# Reshaping a nanobody against a phosphorelay protein

A phenylalanine stands out on the helical surface of the phosphorelay protein from Thalassorhabdomicrobium marinisediminis, offering an aromatic ring amid aliphatic and acidic side chains.

Target sequence: MSALAISDGLAPIRSRFLDLLDARQTAIHADLEFVFAHPERAGPALERIMADLHKIAGTSGTLGFADLGDRARRAEYAIADLLDAPSGPATPVYMLIIDVLEAALDILDPAT

Starting nanobody: EVQLVESGGGLVQAGGSLRLSCVASGIFFGPLFTAWYRQPPGNERDWVATIFEVREYYADSVKGRFTVSRDNAKNTLYLQMNSLEPEDTATYYCWDYKNMIWGQGTLVTVSS

Backbone model:
């Protein structure tokens, strides 16, 4: 029996994860647009982004998306650090969030 | 040293179109992570659009009317502005997130 046949037992969970990933990346995209437009009022939007990143990070590794999960965790921690010490530069944090969105969209729409 | 130079601004009647260019010089970059901002007369600088790789982000006030794009071979960022309104009157700046530098700006005046 191949390792692929054994892993098929996770297909329904992976399918649900991908549906949620699509919704989460859409929400993160919208909140990031708000952050770009209103950096002085970005805190609540960054907190929402952080919560979605936490959910992505928590399930990606066991479903075969470890790279996405690692990116999400790095971005989550970077947002937390920015919110705790706002004097730090925000641009590296924005780049980490965008890296997650790029990775998510590559998973959701790799050819189309 | 890195430098951004905007061009393409001018006077245009409401309903018209303009295309702005932002040329990066001084060093070669990898993929640009860049944005357009605008500063209306007497007001603060407002975010217009951001591009990373091929992902595009827009302020609500310009969605459907403005398109950001880039030509990596020319180190050039573009902003196509259609259906211009008097409220679009501003000095338009490009911003490079990687090097954290602004261009000098190009003035767009939309007459009613």
């Amino acid at each position: 029996m191949s390792a692929l046949a054994i892993s098929d037992g996770l297909a329904p969970i992976r399918s649900r994860f991908l549906d949620l990933l699509d919704a989460r990346q859409t929400a993160i995209h919208a909140d990031l647009e708000f952050v770009f437009a209103h950096p002085e009022r970005a805190g609540p939007a960054l907190e929402r982004i952080m919560a979605d990143l936490h959910k992505i990070a928590g399930t990606s590794g066991t479903l075969g998306f470890a790279d996405l999960g690692d990116r999400a965790r790095r971005a989550e921690y970077a947002i937390a650090d920015l919110l705790d010490a706002p004097s730090g530069p925000a641009t590296p944090v924005y780049m980490l969030i965008i890296d997650v969105l790029e990775a998510a969209l590559d998973i959701l729409d790799p050819a189309t | 040293e890195v430098q951004l130079v905007e061009s393409g601004g001018g006077l245009v009647q409401a309903g018209g179109s303009l295309r702005l260019s932002c040329v990066a010089s001084g060093i070669f970059f990898g993929p640009l992570f860049t944005a357009w901002y605008r500063q209306p007369p007497g007001n603060e600088r407002d975010w217009v659009a951001t591009i990373f790789e091929v992902r595009e982000y827009y302020a609500d006030s310009v969605k459907g009317r403005f398109t950001v794009s880039r030509d990596n071979a020319k180190n050039t960022l573009y902003l196509q502005m259609n259906s211009l309104e008097p409220e679009d009157t501003a000095t338009y700046y490009c911003w490079d997130y990687k090097n954290m530098i602004w261009g000098q700006g190009t003035l767009v005046t939309v007459s009613s």

All structures here are computed rather than measured, as is each verdict on whether a swap strengthens, weakens or preserves binding. Numbering runs sequentially along each chain, without an antibody scheme.

That phenylalanine, target F36, initially meets binder W47, T50, Y57 and Y97. Binder F33 and F52 cover target I98, while binder E53 and R55 lie against target E102. Every swap is made in the binder, and each design is compared with the parent sequence, the best found up to that point.

## F33→L/Y97→R

F33→L/Y97→R is predicted to destabilize the complex. It removes aromatic rings from target M95, I98 and F36. Lost packing is a plausible cause, but the design has no reliable pose to confirm it.

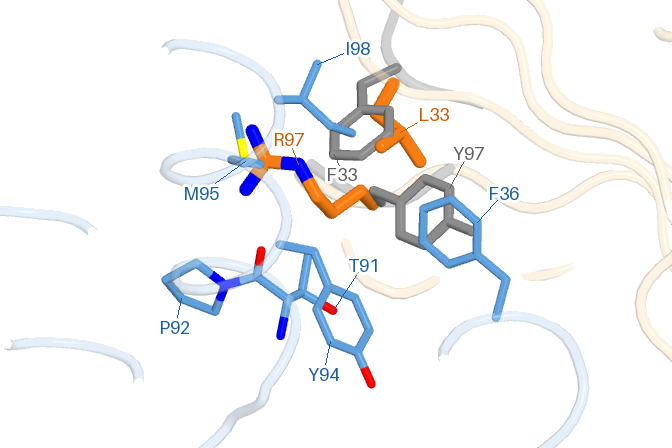
F33→L/Y97→R is overlaid on the parent pose near target F36, M95 and I98, with old side chains gray, new ones orange and target residues blue. The close-ups each come from a single predicted structure, whose polar contacts are dashed; some don't hold up in repeat predictions, and the text doesn't count them.

## F33→I/R55→T

F33→I/R55→T ranks worse. Both side chains shrink, one formerly against target M95 and I98, the other against E102. Where their replacements settle is uncertain.

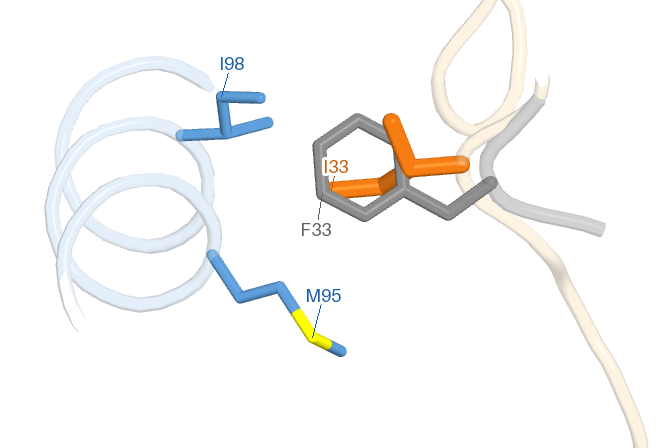
F33→I is placed on the parent pose beside target M95 and I98.

## R55→T

Alone, R55→T is computed to be unfavorable. Threonine in CDR2 may lack the reach that brings arginine to target E102, and it offers no positive charge, although no dependable pose tests this idea.

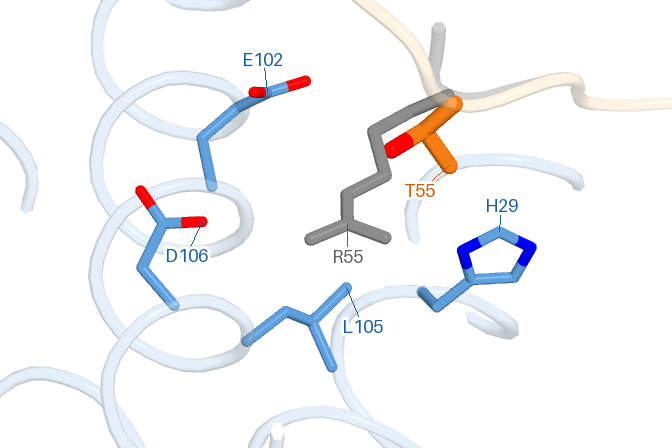
R55→T is overlaid on the parent pose near target H29 and E102.

## F52→Y/R55→K/Y58→H/Y97→R

With F52→Y/R55→K/Y58→H/Y97→R, the modelled interaction gets weaker. The original residues touch target I98, E102, E33 and F36, respectively. The new contacts are unresolved, and no single swap can be blamed.

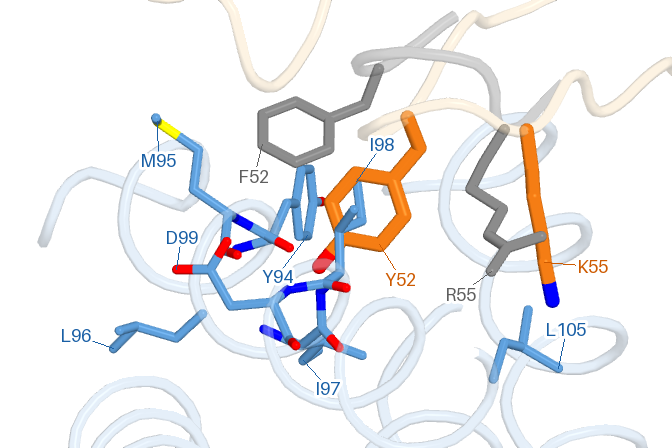
F52→Y/R55→K is drawn on the parent pose near target M95, I98 and D99.

## E53→D/R55→W/Y58→H/Y97→V

E53→D/R55→W/Y58→H/Y97→V is predicted to be deleterious. It keeps an acid but removes a positive charge beside target E102, and takes a ring away from F36. Either could matter, but the geometry is uncertain.

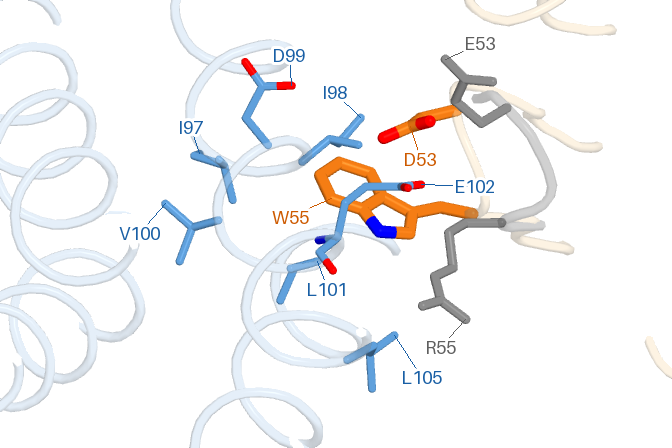
E53→D/R55→W is superimposed on the parent pose near target D99 and E102.

## F33→Y/Y57→F

F33→Y/Y57→F ranks worse. A hydroxyl is added to the ring beside target M95 and I98, and removed from the ring against H29, E33 and F36. Without a trustworthy pose, the contacts do not explain the result.

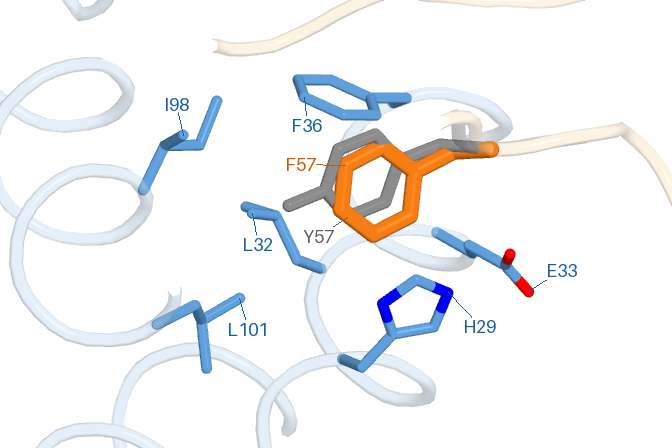
Y57→F is set on the parent pose among target H29, E33 and F36.

## F52→S/Y57→D

F52→S/Y57→D is computed to be unfavorable. Small polar groups replace the rings on target I98 and F36, and aspartate might repel target E33. This reading rests on the old contacts alone.

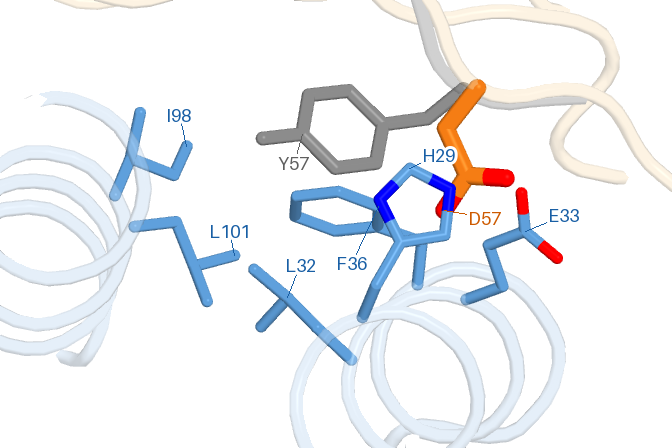
Y57→D is overlaid on the parent pose near target E33 and F36.

## F33→I/E53→K/R55→T/Y97→E

F33→I/E53→K/R55→T/Y97→E is predicted to stabilize the complex greatly, and this design becomes the parent sequence.

In CDR2, an acid beside target E102 gives way to K53, which forms a salt bridge with target D99. Binder T55 hydrogen bonds to target E102 through both backbone and side chain, and binder V54 adds a backbone bond to it. In CDR1, I33 rests on target Y94 and M95 instead of M95 and I98. In CDR3, position 97 leaves target F36 and hydrogen bonds to T91.

Reversing a charge beside an acidic patch is an appealing explanation, but no design isolates it. Because R55→T ranks worse alone and with F33→I, its effect may depend on its neighbors.

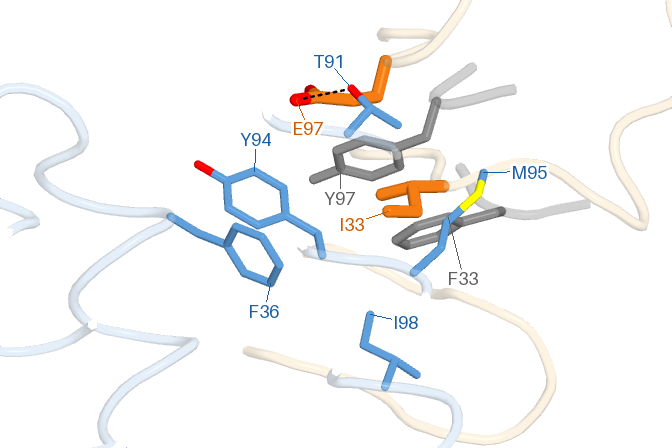
F33→I/Y97→E is shown with target F36, T91, Y94 and M95.

## F52→Y/V54→R

The modelled interaction gets stronger with F52→Y/V54→R, and both swaps are kept. Binder Y52 preserves the packing on target M95 and I98. Binder R54 retains valine's backbone bond to target E102, adds a bond to that residue's backbone, and forms salt bridges with E102 and D106. Charge pairing may help, though the swaps are not tested separately.

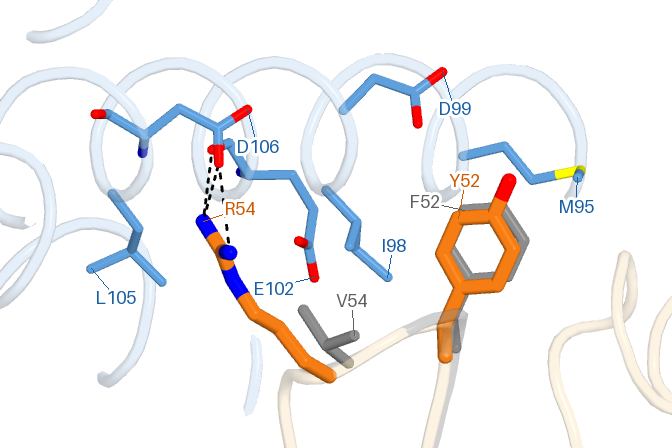
F52→Y/V54→R appears beside target M95, I98, E102 and D106.

## K98→N

K98→N is predicted to be beneficial and is carried forward. The CDR3 lysine only grazes target T91, whereas asparagine nestles against it. The shorter, neutral side chain probably fits this spot more closely.

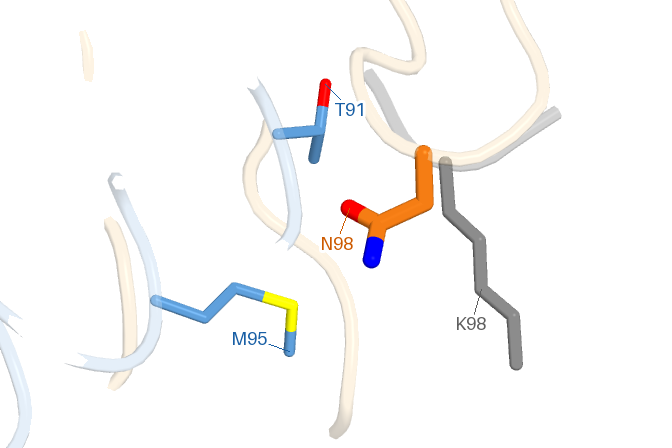
K98→N is shown near target T91 and M95.

## R54→L

R54→L ranks far worse and is discarded. Leucine keeps the backbone bond to target E102 and touches L105, but cannot form salt bridges. Binder K53 also loses its bridge to target D99, and binder I33 its packing on target Y94 and M95. The cost may therefore reflect a disturbance well beyond the swapped residue.

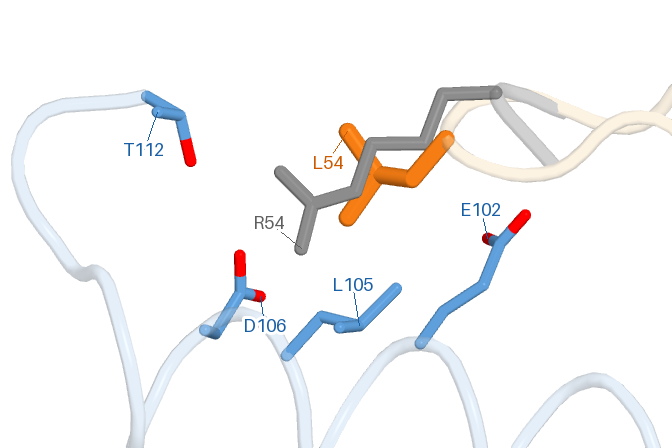
R54→L is shown with target E102, L105 and D106.

## R54→S/E97→K

R54→S/E97→K is computed to be highly unfavorable. It removes the arginine bridging target E102 and D106 and the glutamate bonded to T91. No reliable pose emerges, and the two effects cannot be separated.

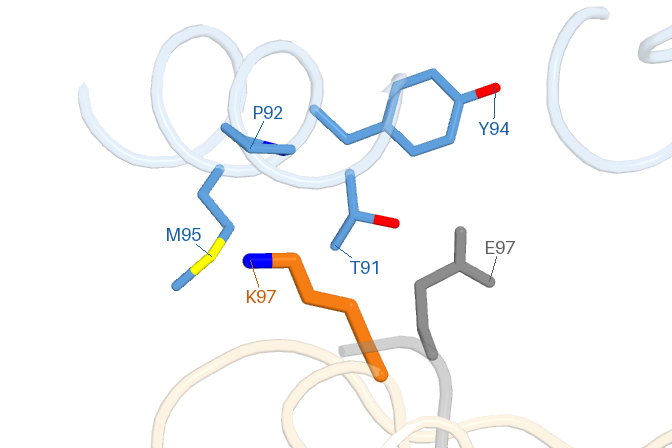
E97→K is placed on the parent pose near target T91 and Y94.

## R54→E/E56→P/Y58→T/N98→G

R54→E/E56→P/Y58→T/N98→G is predicted to destabilize the complex severely. Glutamate could repel target E102 and D106. Proline and threonine replace residues whose backbones bond to target H29 and E33, and glycine removes the side chain on T91. Any of these might contribute, since the new arrangement is unresolved.

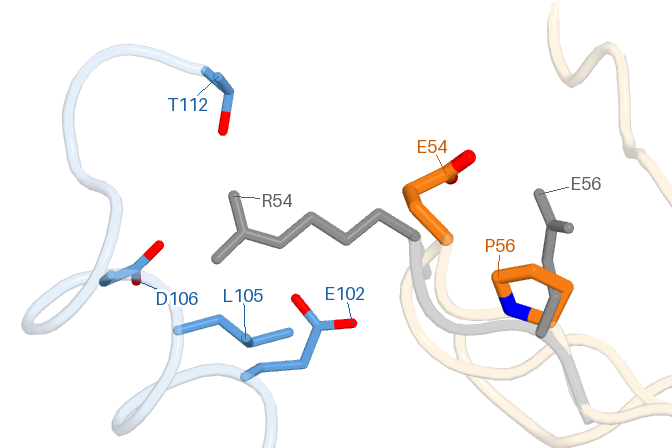
R54→E/E56→P is overlaid on the parent pose with target E102 and D106.

## Y57→F/M100→K

Y57→F/M100→K ranks better and becomes the parent sequence. Binder F57 touches target H29, L32, E33, F36, I98 and L101 just as tyrosine does, so the hydroxyl seems dispensable here. In CDR3, K100 hydrogen bonds to target T91, where methionine has no lasting contact. That gain may offset the loss of binder R54's bond to the backbone of target E102, though neither swap is isolated.

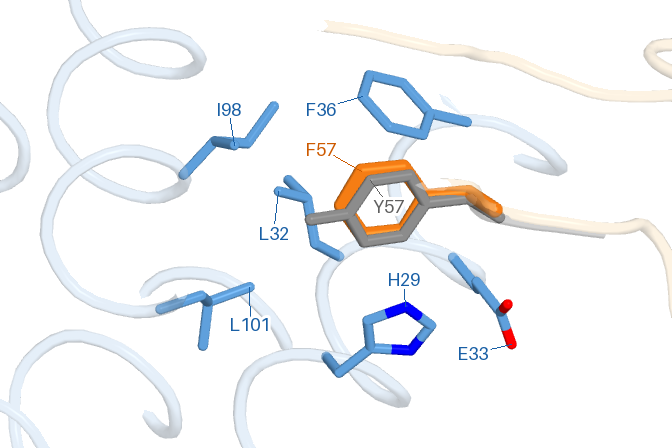
Y57→F is shown among target H29, L32, E33, F36, I98 and L101.

## Y52→F/R54→A

Y52→F/R54→A is predicted to be roughly neutral, so the parent sequence stays. Binder F52 still covers target M95 and I98, while binder A54 keeps only the backbone bond to target E102. The salt bridges vanish with little net effect, which warns against treating arginine as essential. Alanine may avoid a disturbance that leucine causes, or other differences, including Y52→F, may compensate.

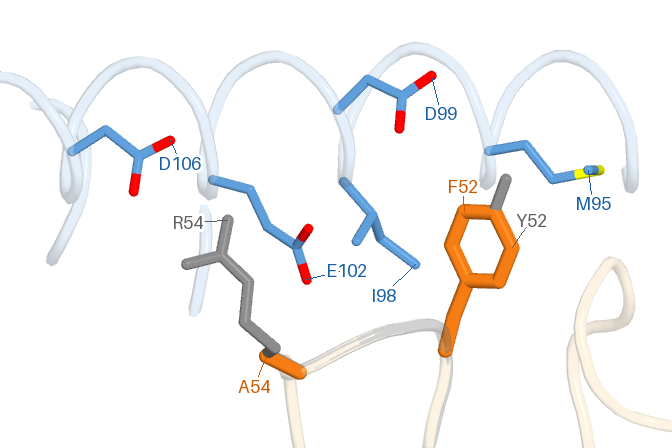
Y52→F/R54→A appears with target M95, I98, E102 and D106.

## F57→T

F57→T ranks about the same and is not adopted. Threonine keeps contact with target H29, E33 and F36 but gives up L32, I98 and L101, while binder E97 gains packing on target Y94. A large ring is apparently optional in this setting.

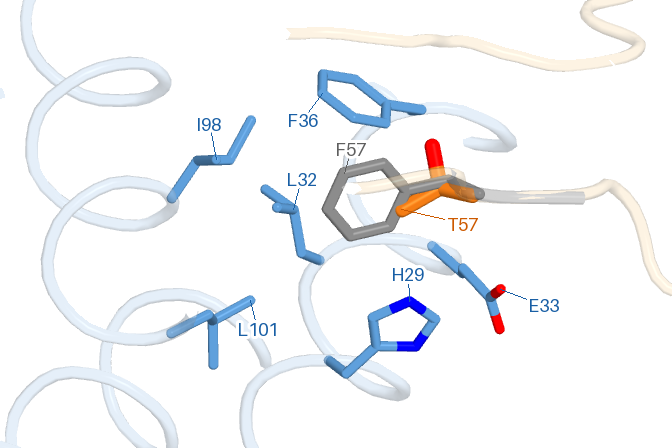
F57→T is shown near target H29, E33, F36 and I98.

## The design carrying F33→I/F52→Y/E53→K/V54→R/R55→T/Y57→F/Y97→E/K98→N/M100→K

The best design is the one completed by Y57→F/M100→K. It ranks far better than the starting nanobody, and its interface is predicted with confidence.

Final sequence: EVQLVESGGGLVQAGGSLRLSCVASGIFFGPLITAWYRQPPGNERDWVATIYKRTEFYADSVKGRFTVSRDNAKNTLYLQMNSLEPEDTATYYCWDENNKIWGQGTLVTVSS

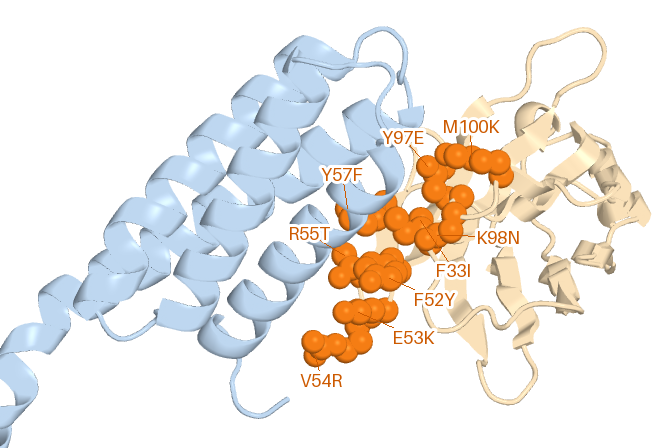
The whole final complex is shown with the target pale blue, the binder pale orange and side chains that differ from the start as orange spheres.

The predictions favor a binder that covers the target's hydrophobic patch: binder W47, T50 and F57 on target F36, and binder I33 with an aromatic residue at 52 over target Y94, M95 and I98. Position 57 also tolerates threonine.

Facing target D99, E102 and D106, they favor a positively charged CDR2, with K53, R54 and T55, whose backbone bonds to E102. Alanine at 54 is tolerated alongside F52. Around target T91, they favor the polar CDR3 residues E97, N98 and K100.

The predictions argue against leucine at 54 and against introducing T55 alone. Serine or glutamate at 54 and aspartate at 57 also deserve caution, although each appears only in combination with other swaps.